# Reviewing a minibinder against an InsJ-like helix-turn-helix domain

The binder covered a largely helical surface of its target, where aromatic and aliphatic side chains lay among charged ones. The target was the insertion element IS150 protein InsJ-like helix-turn-helix domain-containing protein from Actinomycetes, possibly a single domain of it.

Target sequence: MGGVVDQQGLVEYRYRAVCEVLGGSPIGEVALRYGTTRQSLDSWRARFKQEGMDGLADRSRRPHSSPSMHVVR

Starting minibinder, 88 residues: PSPEEDRILDRLLKEAFEIVRDPIEVYLRKRGLSYTEEDVREVMRRAKREVKRRGMSLREARRYFVFALYSYLVERVIEKHRRARRAQ

Here is the predicted structure of the unmutated complex.
Amino acid sequence: MGGVVDQQGLVEYRYRAVCEVLGGSPIGEVALRYGTTRQSLDSWRARFKQEGMDGLADRSRRPHSSPSMHVVR
Amino acid sequence: PSPEEDRILDRLLKEAFEIVRDPIEVYLRKRGLSYTEEDVREVMRRAKREVKRRGMSLREARRYFVFALYSYLVERVIEKHRRARRAQ
């Protein structure tokens, strides 16, 4: 499907969602806003706690991790 | 911000770091890297400056700090490593 969203983009998307939940936003509201399920988001949160951002990649791939600079402007 | 708001921001930073400390350490350890107390202090100072610059509410700041501490600390440590490798 397109290649517009690569593994790094998927990891960053999931990272943003997980951080909102960890920061206190209700998981159901975050899941709806991000177009995913509560089950998936909870899984990403658990993997993030265990593996950091590596846990947010699809399990069949190892992301080539480059630090994403998420400067909020 | 008032001195009271500044103390609240510091508390929120400590809380956010407790949330992300383990994920940060796991991520860096797999890469043979670690952070120092100076790294943490600098990253917290940066995040607090950004909250003040953007005028974030305390609720916005809480969410932001979780995001920022992980990304800024990892970024800082990896950049230090890259600089050290260039010196070799």

Binder helix 1 lay against target L22 and the stretch from F48 to D54, while helix 3 covered target Y15 to G23 and reached F48 and M53. All structures and outcomes here are computed predictions that no measurement has verified. Each variant was made from the baseline, meaning the best design up to that point, and compared with it.

## R31Y/Y72H

Binder R31, in helix 1, formed a salt bridge with target D54, while Y72 in helix 3 had no lasting contact. The pair was annotated as affinity-reducing in the prediction.

Y31 hydrogen-bonded to target D54 and rested on S66 and P67. The binder shifted, and its Y27 gained a hydrogen bond to the backbone of target S68. These additions probably did not make up for the lost charge pair.

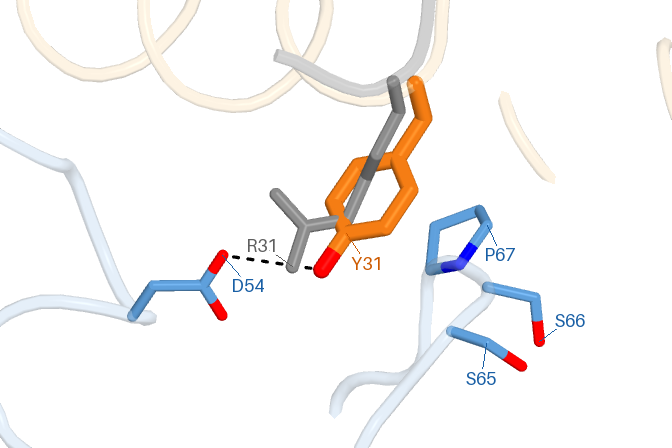
R31Y is shown with the old side chain in gray, the new one in orange, and target D54, S65, S66 and P67 in blue. Each close-up shows one of several predicted models, with close polar atoms joined by dashes; the text counts only contacts that most of the models share.

## R54K/V66P/F67I

In helix 3, V66 lay against target C19 and L22, and F67 covered target Y15, R16 and C19, its backbone hydrogen-bonding to Y15. Binder R54, in helix 2, had no stable contact. Once these changes were made, the binder was predicted to hold the target far more loosely.

No reliable bound arrangement emerged. Proline lacks the amide hydrogen that a helix uses, so V66P was a plausible cause, though it was not tested alone.

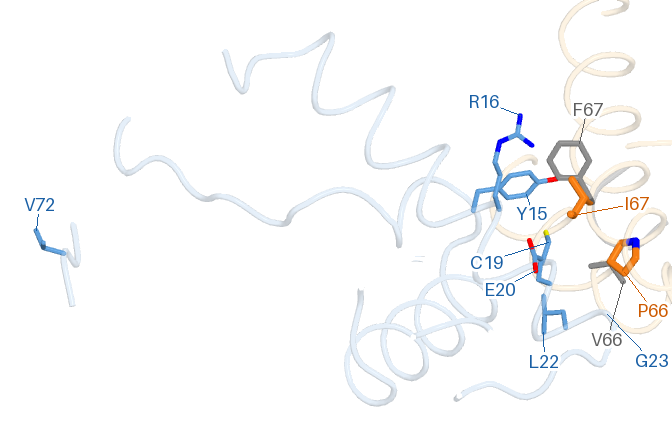
F67I and V66P are shown with target Y15, R16, C19, L22 and G23.

## R63H/F67S

Binder R63, in helix 3, touched target G23, and F67 spread its ring over target Y15, R16 and C19. R63H/F67S appeared strongly detrimental to predicted binding.

The binder moved. H63 stayed on target G23 and added a hydrogen bond to S25, while S67 kept target Y15 and C19 but lost R16. Losing the long arginine, burying less surface at position 67, or both may have been responsible.

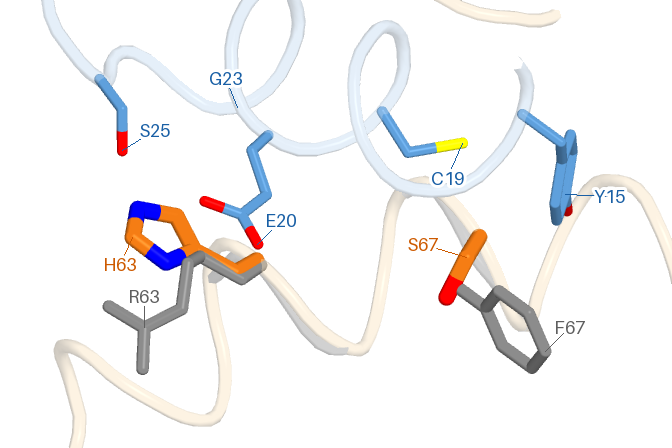
F67S and R63H are shown with target Y15, C19, G23 and S25, with the old binder laid onto the new pose.

## I19L/R53M/M56Y

I19 in helix 1 leaned on target L22. Binder R53 in helix 2 and M56 in a loop made no persistent contact. Due to these changes, the modelled interaction was severely undermined.

L19 only grazed target L22, and the binder changed position. Isoleucine's branching may have fitted that spot better, although the other two changes could have altered the binder's own packing.

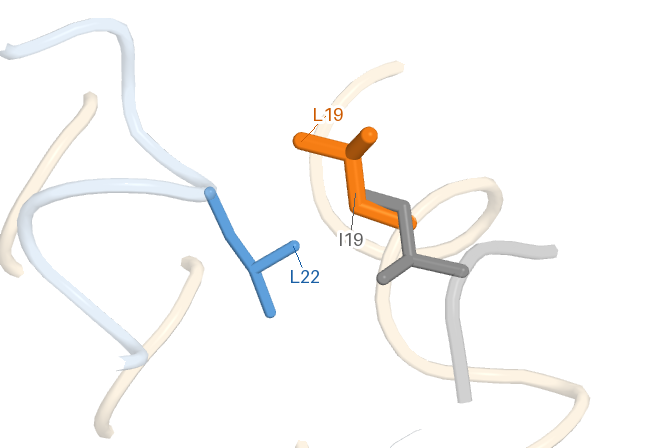
I19L is shown beside target L22.

## M44K/R59A

Neither M44 in binder helix 2 nor R59 in helix 3 held a steady contact with the target. The binder with M44K/R59A was predicted to outbind the baseline, and both changes were carried forward.

K44 and A59 did not engage the target either, so the contacts did not explain the gain.

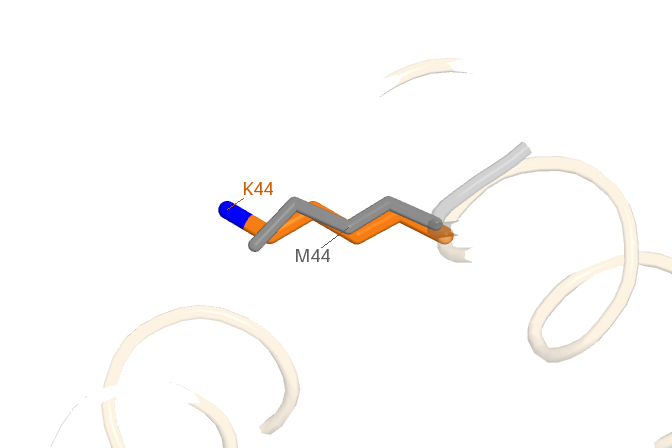
M44K is shown with no target residue near enough to draw.

## F67E/Y70H/E75R

All three positions lay in helix 3. F67 covered target Y15, R16 and C19. Y70 touched target Y15, F48, G52 and M53 and hydrogen-bonded to the M53 backbone, while E75 had no regular partner on the target. The prediction marked the set as affinity-enhancing, and it joined the baseline.

H70 hydrogen-bonded to target Y15 and sat against Y15, F48 and M53. E67 retained the backbone bond to target Y15 and the packing on Y15 and C19. Binder S71 lost its hydrogen bonding to Y15, and R75 stayed out of the interface. A compact ring able to both pack and bond may have suited this site, but no change was isolated.

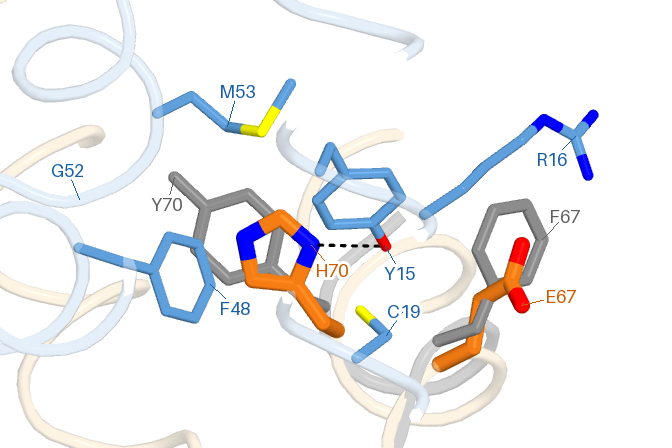
Y70H and F67E are shown with target Y15, R16, C19, F48, G52 and M53.

## Y27F/R31Y

In helix 1, Y27 rested on target M53 and D54, and R31 paired with the charge of that same aspartate. With Y27F/R31Y in place, the binder was expected to bind much more loosely.

It could not be placed on the target with confidence. R31Y again removed the salt bridge, and losing the Y27 hydroxyl may have further weakened the hold on this polar patch.

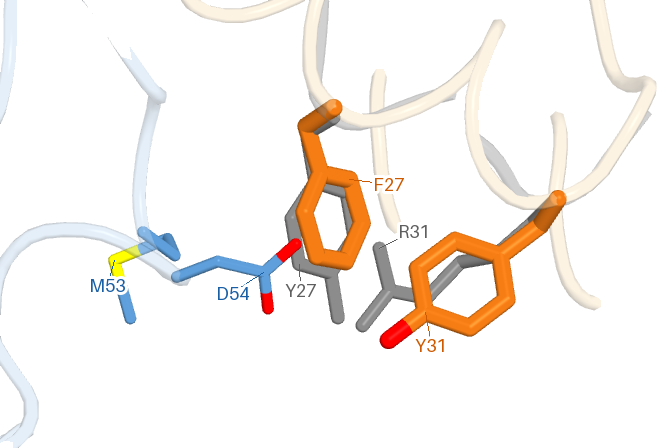
Y27F and R31Y are shown with target M53 and D54, with the variant laid onto the earlier design's pose.

## P23A/Y27L

Binder P23 sat against target F48, and Y27, a turn further along helix 1, against target M53 and D54. The pair appeared highly detrimental to computed binding.

The model found no convincing complex. Both changes removed rings, which may have supplied the shape helix 1 needed to settle on these residues.

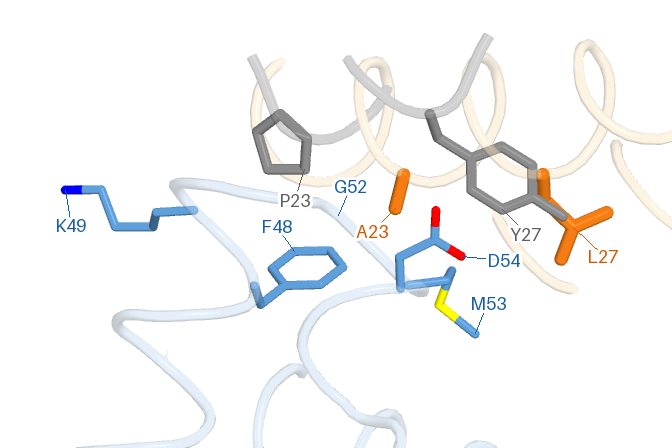
P23A and Y27L are shown with target F48, K49, G52, M53 and D54.

## P23A/R63Q/E67Y

Binder P23 touched target F48, R63 touched target G23, and E67 met target Y15 and C19, with a backbone hydrogen bond to Y15. These changes greatly undermined the predicted interaction.

A23 still reached target F48, and Q63 contacted target E20 and G23 and hydrogen-bonded to S25. Y67 kept the packing but lacked the backbone bond. That loss may have mattered, as may the removal of a positive charge near target E20, which R63H had also largely entailed.

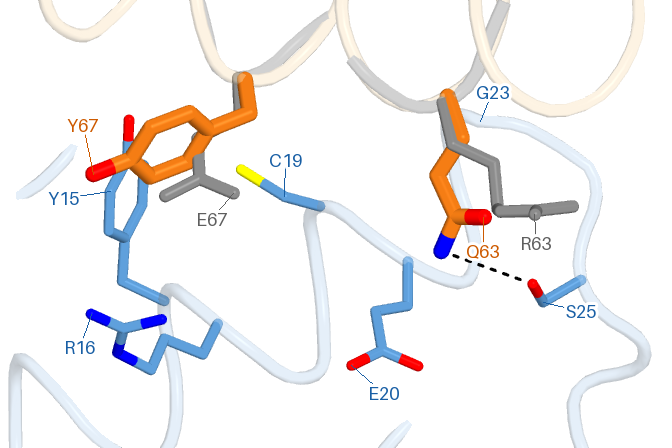
E67Y and R63Q are shown with target Y15, C19, E20, G23 and S25.

## D22G/V26L

In helix 1, D22 brushed target K49, and V26 lay on target Q50 and E51. Once D22G/V26L was introduced, the modelled binding became far looser.

No dependable pose remained to inspect. Glycine could have destabilized the helix, or leucine could have been too long for the space that valine filled.

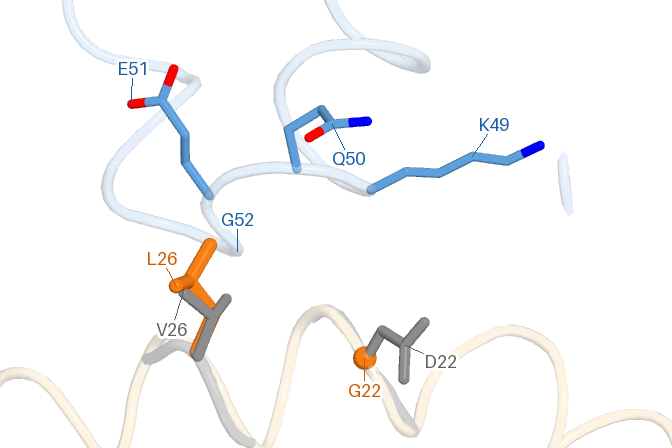
V26L and D22G are shown with target K49, Q50, E51 and G52, with the variant laid onto the earlier design's pose.

## S2P/I24A/S71R

S71 in helix 3 made only glancing contact with target Y15. Binder S2, in the N-terminal loop, and I24, in helix 1, had no consistent contact. The set appeared beneficial to predicted binding and was carried forward.

R71 formed a salt bridge with target E12, lay along Y15 and restored a backbone hydrogen bond to it. Like charges also came close, with binder R71 near target R16 and binder E67 near target E12. The arginine's new contacts probably outweighed these repulsions, though S2P and I24A may have contributed.

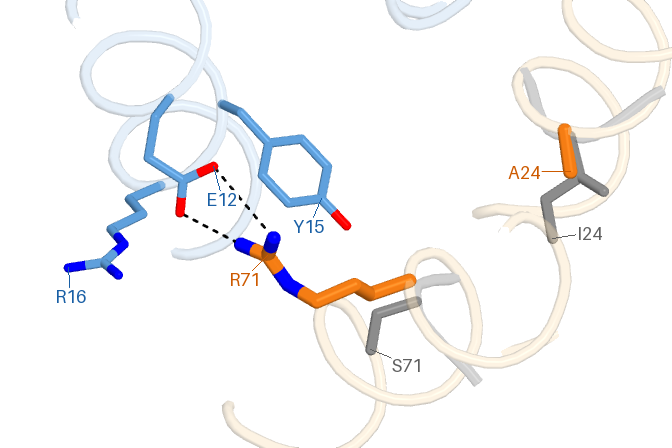
S71R and I24A are shown with target E12, Y15 and R16.

## Y27L/R31F/V66A

Binder Y27 covered target M53 and D54, R31 formed the salt bridge to target D54, and V66 nestled against target C19, L22 and G23. The binder with all three changes was predicted to underperform the baseline by a wide margin.

Its placement became uncertain. Removing a charge pair and reducing the packing of both contacting helices was probably too much to absorb.

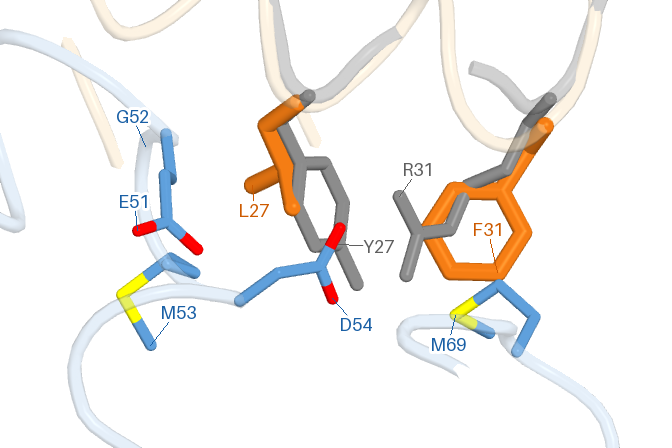
Y27L and R31F are shown with target E51, G52, M53 and D54, with the variant laid onto the earlier design's pose.

## P23E/H70F

Binder P23 and H70 both touched target F48, and H70 also met target M53 and Y15, hydrogen-bonding to the latter. The computed annotation for the pair was strongly affinity-reducing.

No trustworthy complex was obtained. Phenylalanine could not supply histidine's hydrogen bond, and glutamate would have brought a charge against the ring of target F48. Either could have accounted for the loss.

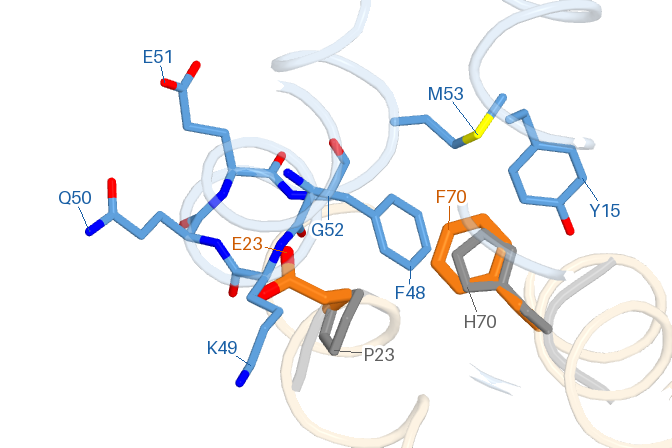
H70F and P23E are shown with target Y15, F48, K49 and M53, with the variant laid onto the earlier design's pose.

## V26K/V66L

V26 in helix 1 rested on target E51, and V66 in helix 3 on target C19, L22 and G23. With both valines replaced, the binder was predicted to bind far more loosely.

K26 touched target Q50 and formed no salt bridge with E51, while L66 kept only target L22. Binder R63 gained contact with target E20, but H70 and the R71 backbone lost their hydrogen bonds to target Y15. The longer side chains may have pushed the helices out of their close fit.

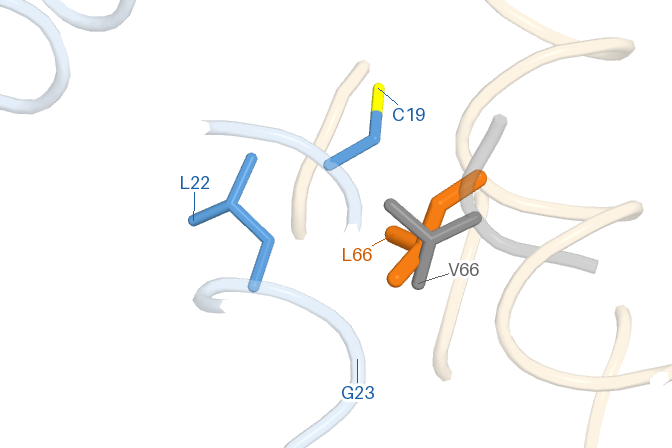
V66L is shown with target C19, L22 and G23.

## Y27W/R62K/E67M

Binder Y27 lay on target M53 and D54, and R62 in helix 3 skimmed target G23. E67 contacted target Y15 and C19, close to the like charge of E12. The set appeared detrimental to modelled binding.

W27 kept its partners and added a hydrogen bond to target D54, and K62 still only skimmed G23. M67 kept the glutamate's packing and backbone bond, shed the repulsion and reached target R16. These seemingly favorable contacts left the decline unexplained.

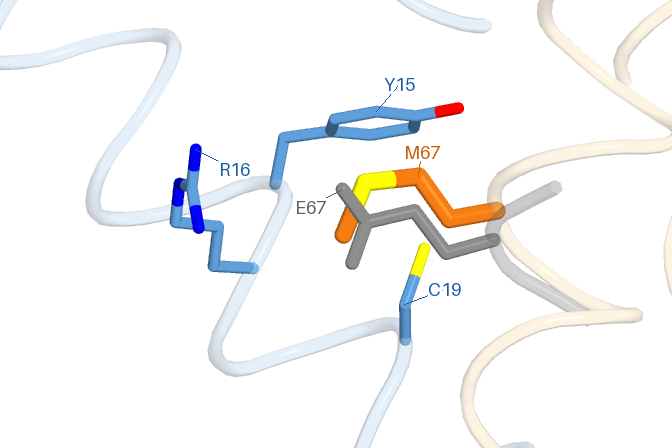
E67M is shown with target Y15, R16 and C19.

## R31N/H70I

Binder R31 paired with target D54, while H70 hydrogen-bonded to target Y15 and sat among Y15, F48 and M53. Due to R31N/H70I, the predicted interaction was heavily undermined.

The model gave no secure placement. Asparagine lacked arginine's charge and reach, and isoleucine lacked a polar ring, so each helix probably lost an anchor.

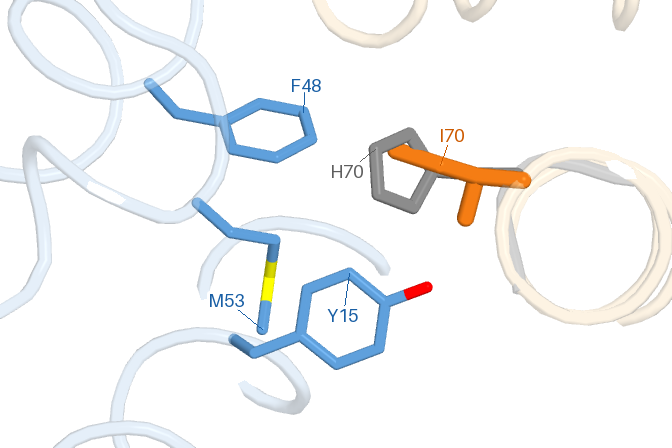
H70I is shown with target Y15, F48 and M53, with the variant laid onto the earlier design's pose.

## S2P/I24A/M44K/R59A/F67E/Y70H/S71R/E75R

The best design overall combined M44K/R59A, F67E/Y70H/E75R and S2P/I24A/S71R. It was predicted to bind far better than the start, and its interface was modelled with confidence.

Final sequence: PPPEEDRILDRLLKEAFEIVRDPAEVYLRKRGLSYTEEDVREVKRRAKREVKRRGMSLAEARRYFVEALHRYLVRRVIEKHRRARRAQ

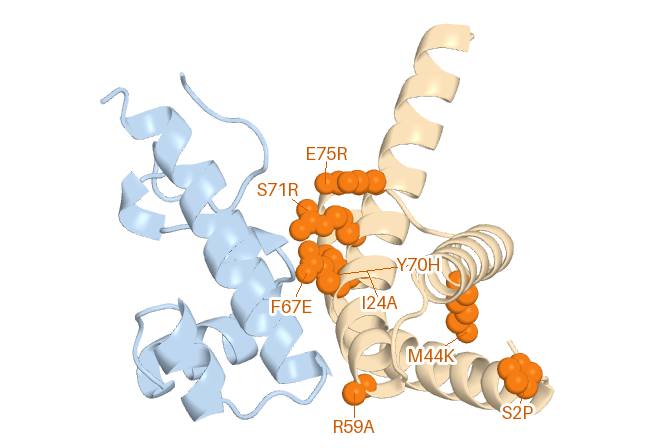
The whole final complex is shown with the target in pale blue, the binder in pale orange and the side chains that differ from the start as orange spheres.

## What the predictions favored for this target

Every variant carried several changes, so preferences at single positions remained inferences. On binder helix 3, the predictions favored packing and hydrogen bonding around target Y15. Position 70 suited a ring able to hydrogen-bond, such as histidine, against target Y15, F48 and M53. Position 71 suited a long, positive side chain that reached target E12. Position 66 suited a compact valine against target C19, L22 and G23. Position 67 did not need an aromatic ring, since glutamate preserved the packing on target Y15 and C19 and the backbone bond.

On binder helix 1, the predictions favored isoleucine at 19 against target L22, proline at 23 against target F48, valine at 26 against target E51, tyrosine at 27 over target M53 and D54, and arginine at 31 for the salt bridge to target D54.

They argued against giving up that salt bridge or binder R63, putting a nonpolar side chain at 70, resizing either valine, or introducing new proline or glycine into the contacting helices. Extra hydrogen bonds to target S25 or D54 did not rescue the variants that made them. The favored designs left the helix 1 contact residues intact and built on the hold of helix 3 around target Y15 and E12.